# Mutating a minibinder against nucleoside 2-deoxyribosyltransferase

The target is nucleoside 2-deoxyribosyltransferase from a Candidatus Aenigmatarchaeota archaeon.

Target sequence: MKVYISAPYTNKSVQQSNSIHGEIKDASYINFLDSIESAVKSLGFQTFLPHRDLHEWGKSNLSEEDVGRKSFEELNNSDLVIAYPEESVGVNIELGWASAFKKKVLILLKENQRTSIMHSGLTGVTDSKIIRFRDIMDLRTKLREELASIKQ

Starting binder: DAITEEIIRKYAGLKAKLDELTRMYAAGEGDQEEVLKQMRLTIQAMQNAVEDYYVRQKYLAAQQ

Co-folded model of the target and the binder:
């Protein structure tokens, strides 16, 4: 089973003068993404992380059109979408694709984060669930519980 | 299995990174606040790898 990990890229990157791809320099954010991905992989899922697999952490030569096409294709080829949306335009576009493709979706929101009606209302379109978390340890535990149930 | 081997290699790489950060901190090299931050993040990633290893072995055993 393959998981598409949808999380902010543009808002977490620093613009580069010779590339359309930003560079992610926030070590805490890189560690957060890795903590999610490693928990998912520990259950035997394959993962797609656009930050690494499309943007190559800012080193990619892909055009904007190729990023859009490849993201769309990879999400459609995934069995499950895990989304950490924050306020990201990109994540919310990908949630729109996931719902149209009838993908199972896990939406990760911090415990005190205000819930958008569009995130909570996604259950009217596709099989989706909001996972609230206090910290990364709590998130990893809850993710593994949900993923173990889905793998059955 | 291949996932277990990946977790083990990841842990080894993280330990090497922590050893270098510890040397840098002791020597006063680099931005000391940034070095400490990187040490904390590396320790967290190492703890994650130990947890991932345990979880992986548990699920492999349950597939019997």
């Amino acid at each position: 089973m393959k998981v598409y990990i949808s999380a902010p890229y543009t808002n977490k990157s620093v613009q580069q003068s010779n590339s359309i791809h930003g560079e992610i320099k926030d070590a805490s954010y890189i560690n957060f993404l890795d903590s999610i991905e490693s928990a998912v992989k520990s259950l035997g899922f394959q993962t797609f992380l656009p930050h690494r697999d499309l943007h190559e952490w800012g080193k990619s030569n892909l055009s904007e059109e190729d990023v859009g096409r490849k993201s769309f294709e990879e999400l459609n080829n995934s069995d499950l979408v895990i989304a950490y949306p924050e306020e990201s335009v990109g994540v919310n576009i990908e949630l729109g694709w996931a719902s149209a493709f009838k993908k199972k979706v896990l939406i990760l929101l911090k415990e005190n984060q205000r819930t958008s009606i569009m995130h909570s209302g996604l259950t009217g379109v596709t099989d989706s669930k909001i996972i609230r978390f206090r910290d990364i340890m709590d998130l990893r535990t809850k993710l593994r519980e949900e993923l173990a149930s889905i793998k059955q | 299995d291949a996932i277990t081997e990946e977790i083990i290699r990841k842990y080894a790489g993280l330990k090497a990174k922590l050893d270098e950060l510890t040397r840098m901190y002791a020597a006063g090299e680099g931005d000391q606040e940034e070095v400490l931050k990187q040490m904390r993040l590396t320790i967290q990633a190492m703890q994650n790898a130990v947890e991932d290893y345990y979880v992986r072995q548990k699920y492999l055993a349950a597939q019997q």

All structures and outcomes here are computed rather than measured, so they may be mistaken.

## Valine in place of Tyr59

Tyr59, on the binder's second helix, only grazes the target's Leu43. What happens with valine in its place?

The variant ranks far lower than the starting design and has no reliable docked position. So light a contact does not explain so large a drop.

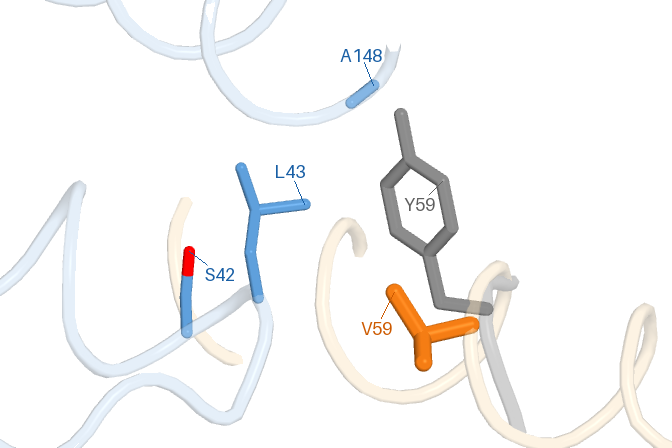
Valine (orange) in place of Tyr59 (gray), overlaid on the earlier pose, with target Ser42, Leu43 and Ala148 in blue. Only one of the repeated predictions is pictured each time, with dashes for its possible hydrogen bonds; a bond that most other predictions lack is treated as absent in the text.

## Asparagine in place of Leu41, valine in place of Glu51, proline in place of Arg56

Along the binder's second helix, Leu41 rests against target Ala27, Ser28 and Asn31, Glu51 forms salt bridges with target Arg140 and Arg144, and Arg56 brushes target Ser42, Leu43 and Gly44. How do asparagine, valine and proline fare in their respective places?

Together they rank far lower, and the binder cannot be placed with confidence. Lost packing, lost charge pairing and a helix strained by proline could each contribute.

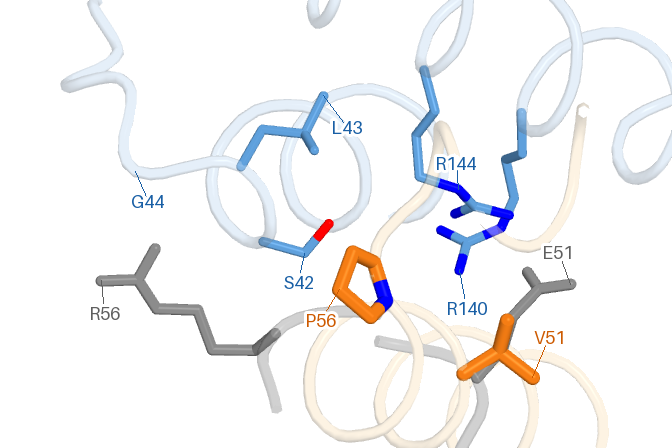
Valine in place of Glu51 and proline in place of Arg56, overlaid on the earlier pose near target Ser42, Arg140 and Arg144.

## Glutamine in place of Val55

The binder's Val55, on the second helix, lies against target Arg144. What does glutamine do here?

It is predicted to destabilize the complex greatly, leaving no convincing arrangement. Arginine has a hydrocarbon stem beneath its charged tip, and a polar amide may cover that stem poorly.

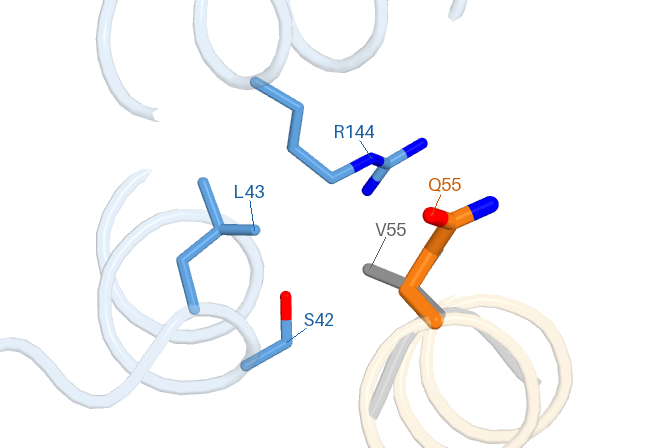
Glutamine in place of Val55, overlaid on the earlier pose near target Ser42, Leu43 and Arg144.

## Glutamate in place of Arg56

The binder's Arg56 skims target Ser42, Leu43 and Gly44. What if glutamate reverses its charge?

This step ranks far lower, with no dependable binding geometry. Perhaps another acid is unwelcome one helical turn from the binder's Asp52, though the contacts do not establish that.

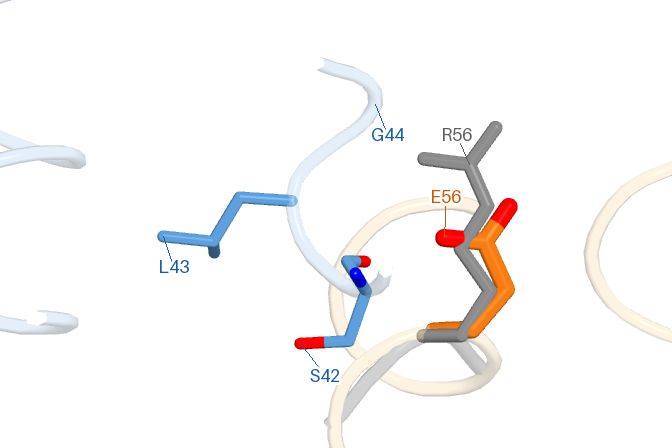
Glutamate in place of Arg56, overlaid on the earlier pose near target Ser42, Leu43 and Gly44.

## Isoleucine in place of Tyr59

How does isoleucine, a little larger than valine, fare where the binder's Tyr59 grazes target Leu43?

It too ranks far lower and yields no trustworthy complex. Both residues branch close to the backbone, which helices tend to dislike, and this version of the binder may have little margin for that.

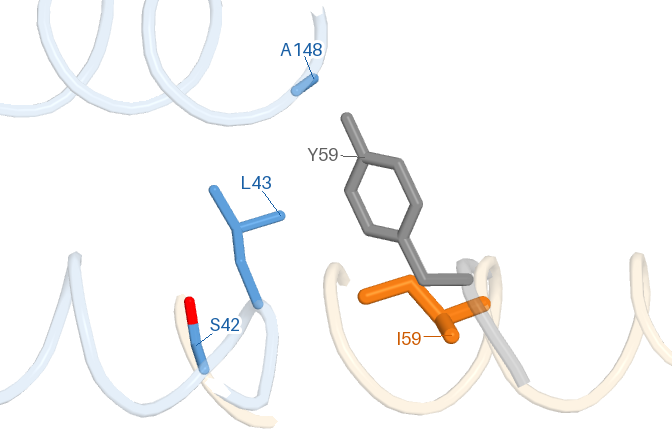
Isoleucine in place of Tyr59, overlaid on the earlier pose near target Ser42, Leu43 and Ala148.

## Proline in place of Lys10

On the binder's first helix, Lys10 forms a salt bridge with target Asp34. What follows from putting proline there?

The mutation is predicted to destabilize the complex severely, and the binder's placement becomes uncertain. Proline removes the charge and lacks the backbone hydrogen a helix needs, so the fold itself probably suffers.

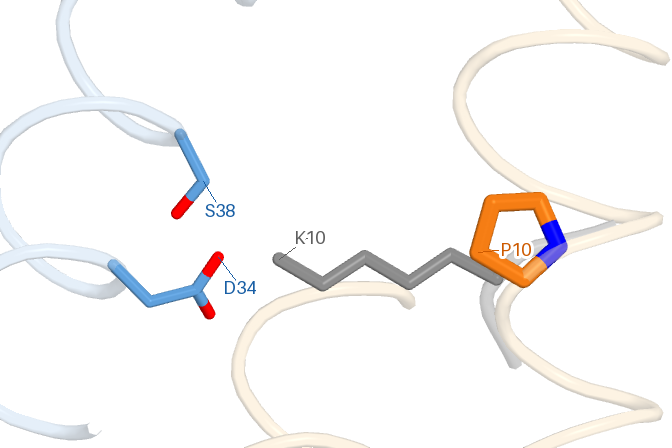
Proline in place of Lys10, overlaid on the earlier pose near target Asp34 and Ser38.

## Leucine in place of Gln38

Gln38, early in the binder's second helix, just reaches target Ala27. Does leucine change anything?

The variant ranks higher and becomes the incumbent, the design on which further mutations are made. Leu38 still only grazes Ala27, and the binder's Ile3 stops packing against target Gly44. The contacts offer little explanation, though leucine's preference for helices may help.

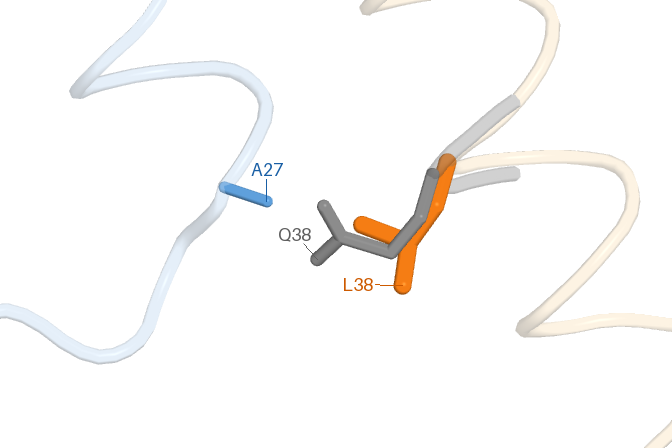
Leucine in place of Gln38, beside target Ala27.

## Phenylalanine in place of Leu41

The binder's Leu41 covers target Ala27, Ser28 and Asn31. How does that patch take to phenylalanine?

The design ranks lower than the incumbent. The ring meets the same residues, and the binder's Glu51 even gains packing against target Arg144. Leucine's shape presumably fits this patch better than a flat, rigid ring.

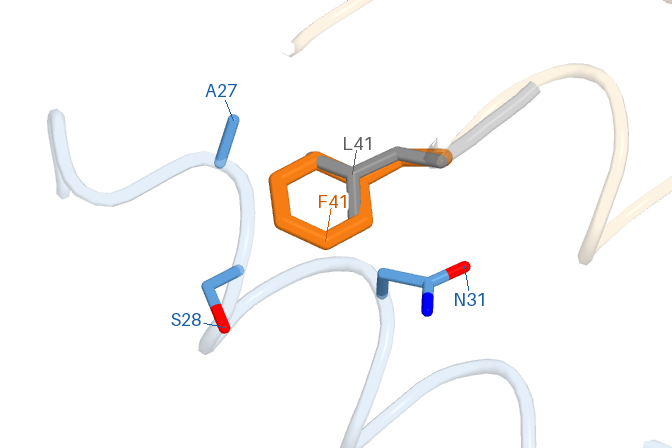
Phenylalanine in place of Leu41, with target Ala27, Ser28 and Asn31.

## Arginine in place of Lys10, phenylalanine in place of Leu38, methionine in place of Val55

In the incumbent, Lys10 pairs with target Asp34, Leu38 brushes target Ala27, and Val55 lies against target Leu43 and Arg144. What if they become arginine, phenylalanine and methionine, each larger but broadly similar?

The combination ranks far lower. Phe38 now packs against Ala27, but Met55 keeps only Arg144, and Arg10 leaves Asp34 to skim target Ser38. The salt bridge from binder Glu6 to target Lys41 also disappears. These losses probably outweigh the added packing.

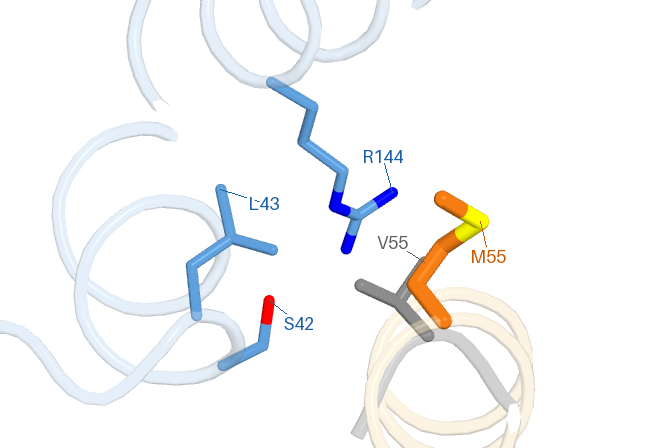
Methionine in place of Val55, with target Ser42, Leu43 and Arg144.

## Alanine in place of Arg40

Arg40, on the binder's second helix, makes no lasting contact with the target. Does trimming it to alanine matter?

The ranking is essentially unchanged, and the incumbent stays. Alanine makes no lasting contact either, suggesting that this position lies outside the interface.

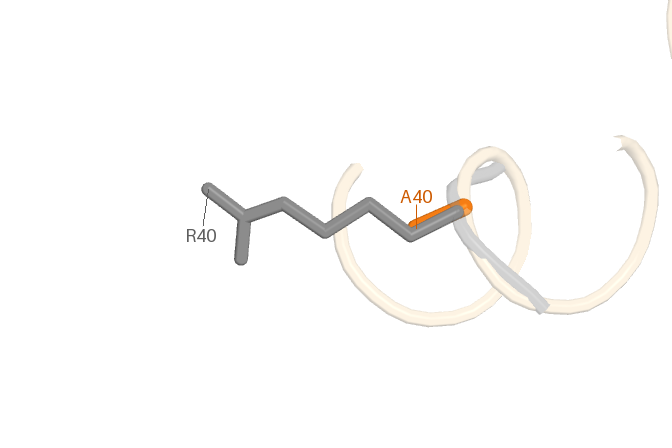
Alanine in place of Arg40, with no target residue near enough to show.

## Asparagine in place of Lys10, tryptophan in place of Val55, serine in place of Arg56

The binder's Lys10 pairs with target Asp34, its Val55 meets target Leu43 and Arg144, and its Arg56 skims target Ser42 through Gly44. What comes of asparagine, tryptophan and serine at these positions?

The variant ranks about level with the incumbent and is not kept. Asn10 loses the salt bridge, Trp55 rests on Arg144, Ser56 brushes Ser42, and the binder's Tyr59 settles against Leu43. Gains and losses may cancel.

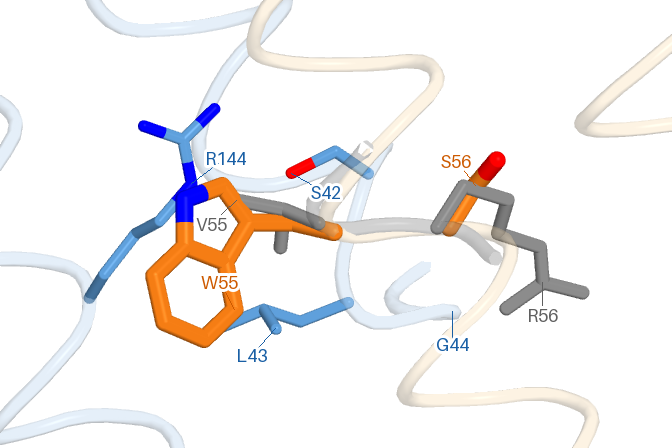
Tryptophan in place of Val55 and serine in place of Arg56, with target Ser42, Leu43, Gly44 and Arg144.

## Arginine in place of Lys10

What does arginine do alone, replacing the binder's Lys10 opposite its salt-bridge partner, target Asp34?

It is predicted to destabilize the complex. Arg10 again merely brushes target Ser38, and binder Glu6 again loses target Lys41. The charge is unchanged, so these pairings seem to depend on side-chain geometry too. This may explain part of the larger drop seen when Phe38 and Met55 accompany it.

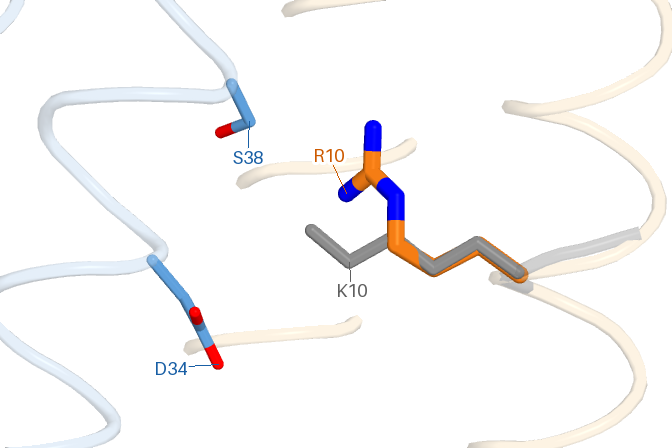
Arginine in place of Lys10, with target Asp34 and Ser38.

## Alanine in place of Arg56

The binder's Arg56 makes only glancing contact with target Ser42, Leu43 and Gly44. How does alanine compare?

This step ranks higher, and Ala56 joins Leu38 in the incumbent. Its methyl group sits against Ser42, while the binder's Tyr59 gains packing on Leu43. A small, helix-friendly residue probably lets the surfaces approach, without glutamate's charge or proline's backbone strain.

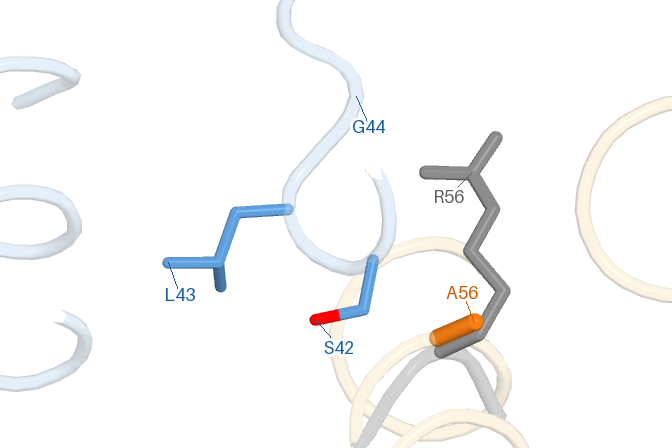
Alanine in place of Arg56, with target Ser42, Leu43 and Gly44.

## Valine in place of Ile3, histidine in place of Lys37, valine in place of Tyr59

On the binder's first helix, Ile3 grazes target Lys41 and Gly44. On its second, Lys37 just reaches target Ser28, while Tyr59 now lies against target Leu43 and Gly44 and hydrogen-bonds to target Lys151. What do valine, histidine and valine make of these sites?

The trio is predicted to stabilize the complex, and all three are carried forward. Val3 brushes target Lys41 and Ser42, His37 hydrogen-bonds to Ser28, and Val59 keeps the packing on Leu43. The new hydrogen bond may help, but no mutation can be credited alone. Val59 ranks far lower in the starting design, so its effect appears to depend on the surrounding sequence.

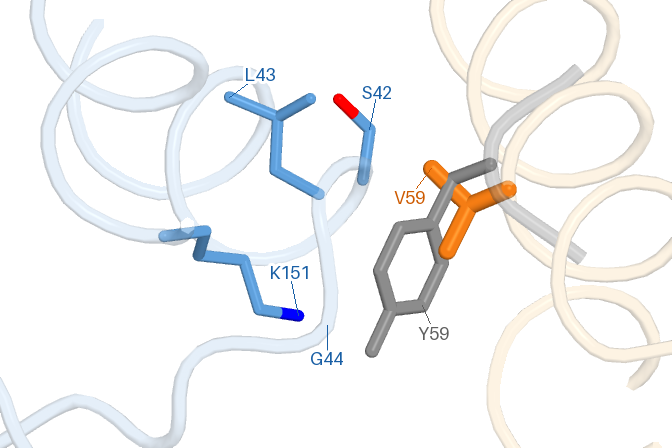
Valine in place of Tyr59, with target Ser42, Leu43, Gly44 and Lys151.

## Valine in place of Ala45, arginine in place of Glu51, isoleucine in place of Val59

On the binder's second helix, Ala45 grazes target Asn31, Glu51 bridges target Arg140 and Arg144, and Val59 meets target Leu43. Where do valine, arginine and isoleucine leave the design?

It ranks far below the incumbent. Val45 packs against Asn31 and Ile59 retains Leu43, but Arg51 gives up the salt bridges and presses a positive charge against Arg144. That reversal is the likeliest cause, although it is not tested alone.

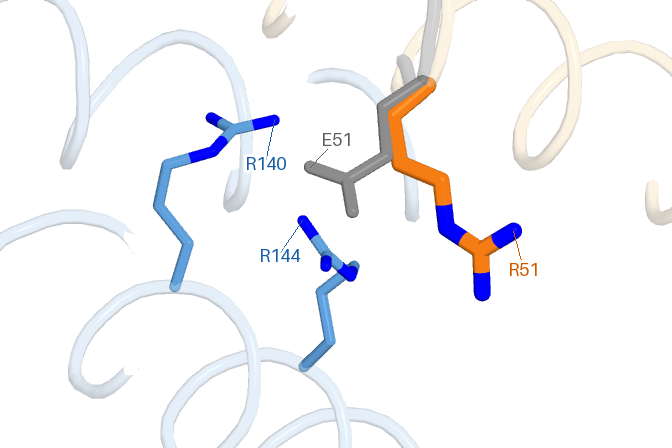
Arginine in place of Glu51, with target Arg140 and Arg144.

## Tyrosine in place of Val55

The binder's Val55 now nestles against target Ser42, Leu43 and Arg144. What difference does tyrosine make?

The ranking hardly moves, so valine stays. Tyr55 packs against Leu43 and Arg144 but not Ser42, whose backbone gains a hydrogen bond with that of binder Ala56. There seems to be room for a ring, with no net benefit.

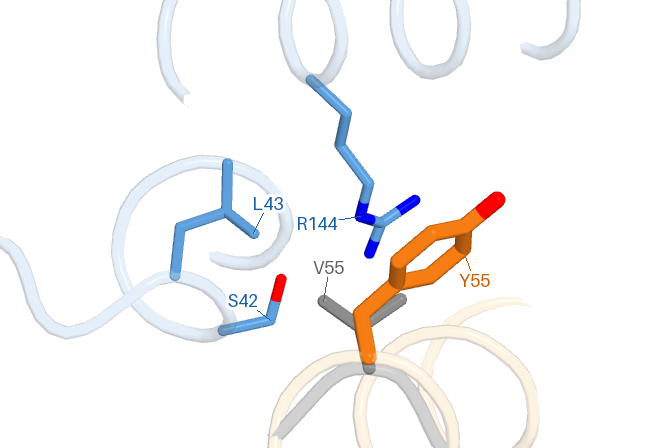
Tyrosine in place of Val55, with target Ser42, Leu43 and Arg144.

## Asparagine in place of Leu38, valine in place of Leu41, glutamine in place of Glu51

The binder's Leu38 brushes target Ala27, its Leu41 covers target Ala27, Ser28 and Asn31, and its Glu51 pairs with target Arg140 and Arg144. How do asparagine, valine and glutamine serve here?

They are predicted to destabilize the complex substantially. Asn38 still grazes Ala27, the shorter Val41 loses Ser28, and Gln51 hydrogen-bonds to both arginines while packing against Arg144. Neutral hydrogen bonds may be a poor substitute for salt bridges, though either lost leucine could also matter.

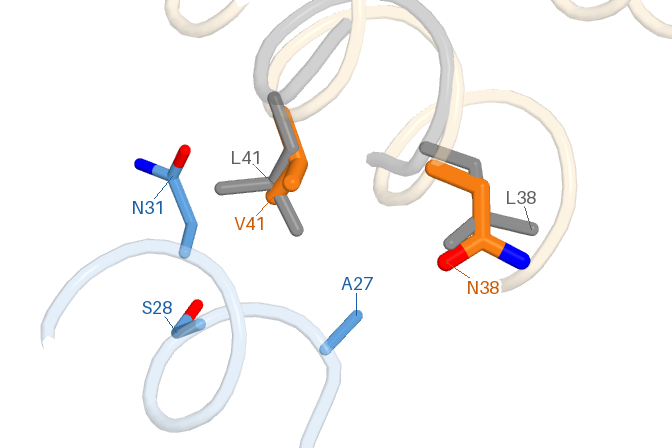
Valine in place of Leu41 and asparagine in place of Leu38, with target Ala27, Ser28 and Asn31.

## Tyrosine in place of Ala45, aspartate in place of Asn48, histidine in place of Asp52

Midway along the binder's second helix, Ala45 skims target Asn31 and Asn48 hydrogen-bonds to target Ser35 and Arg140. Binder Asp52 hydrogen-bonds to target Ser38, rests against Ser42 and pairs with Arg140. What happens with tyrosine, aspartate and histidine in their places?

The variant ranks far lower, and no credible docking emerges. Crowding by tyrosine and disruption of the polar network are both plausible, and this step cannot separate them.

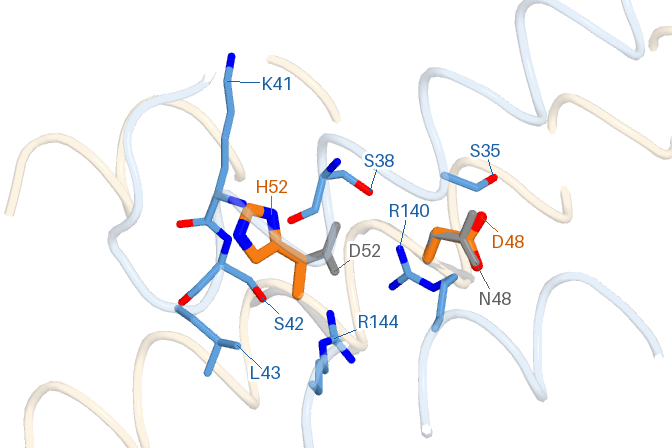
Histidine in place of Asp52 and aspartate in place of Asn48, overlaid on the earlier pose near target Ser35, Ser38, Ser42 and Arg140.

## The resulting design and what the target asks of a binder

The best design overall carries Val3, His37, Leu38, Ala56 and Val59. It ranks far higher than the start, and its interface is predicted with confidence.

Final binder: DAVTEEIIRKYAGLKAKLDELTRMYAAGEGDQEEVLHLMRLTIQAMQNAVEDYYVAQKVLAAQQ

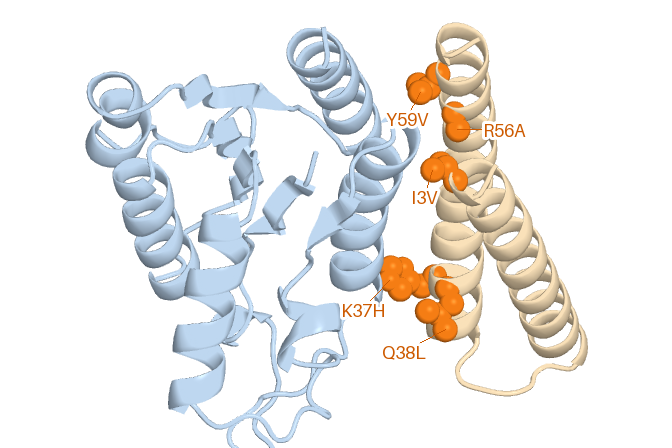
The whole final complex, with the target pale blue, the binder pale orange and side chains that differ from the start as orange spheres.

The predictions favor a polar, acidic center on the binder's second helix: Asn48 facing target Ser35 and Arg140, Glu51 pairing with target Arg140 and Arg144, and Asp52 meeting target Ser38 and Arg140. Every variant that alters these residues ranks far lower, though each carries several mutations. On the first helix, the favored Glu6 and Lys10 complement target Lys41 and Asp34.

On either side of that center, the predictions favor mostly compact, nonpolar side chains. At one end, binder Leu41 covers target Ala27, Ser28 and Asn31, with Leu38 nearby and His37 offering a hydrogen bond. At the other, binder Val55, Ala56 and Val59 meet the surface formed by target Ser42, Leu43 and Arg144. Position 55 also accepts an aromatic ring, while valine at 59 is favored only in the company of other mutations.

The predictions argue against proline within the binder's helices, positive charge facing the target's arginines, glutamine at 55 and glutamate at 56. Even conservative mutations, such as arginine in place of Lys10 or phenylalanine in place of Leu41, rank lower, which suggests that this target asks for matching shape as well as matching chemistry.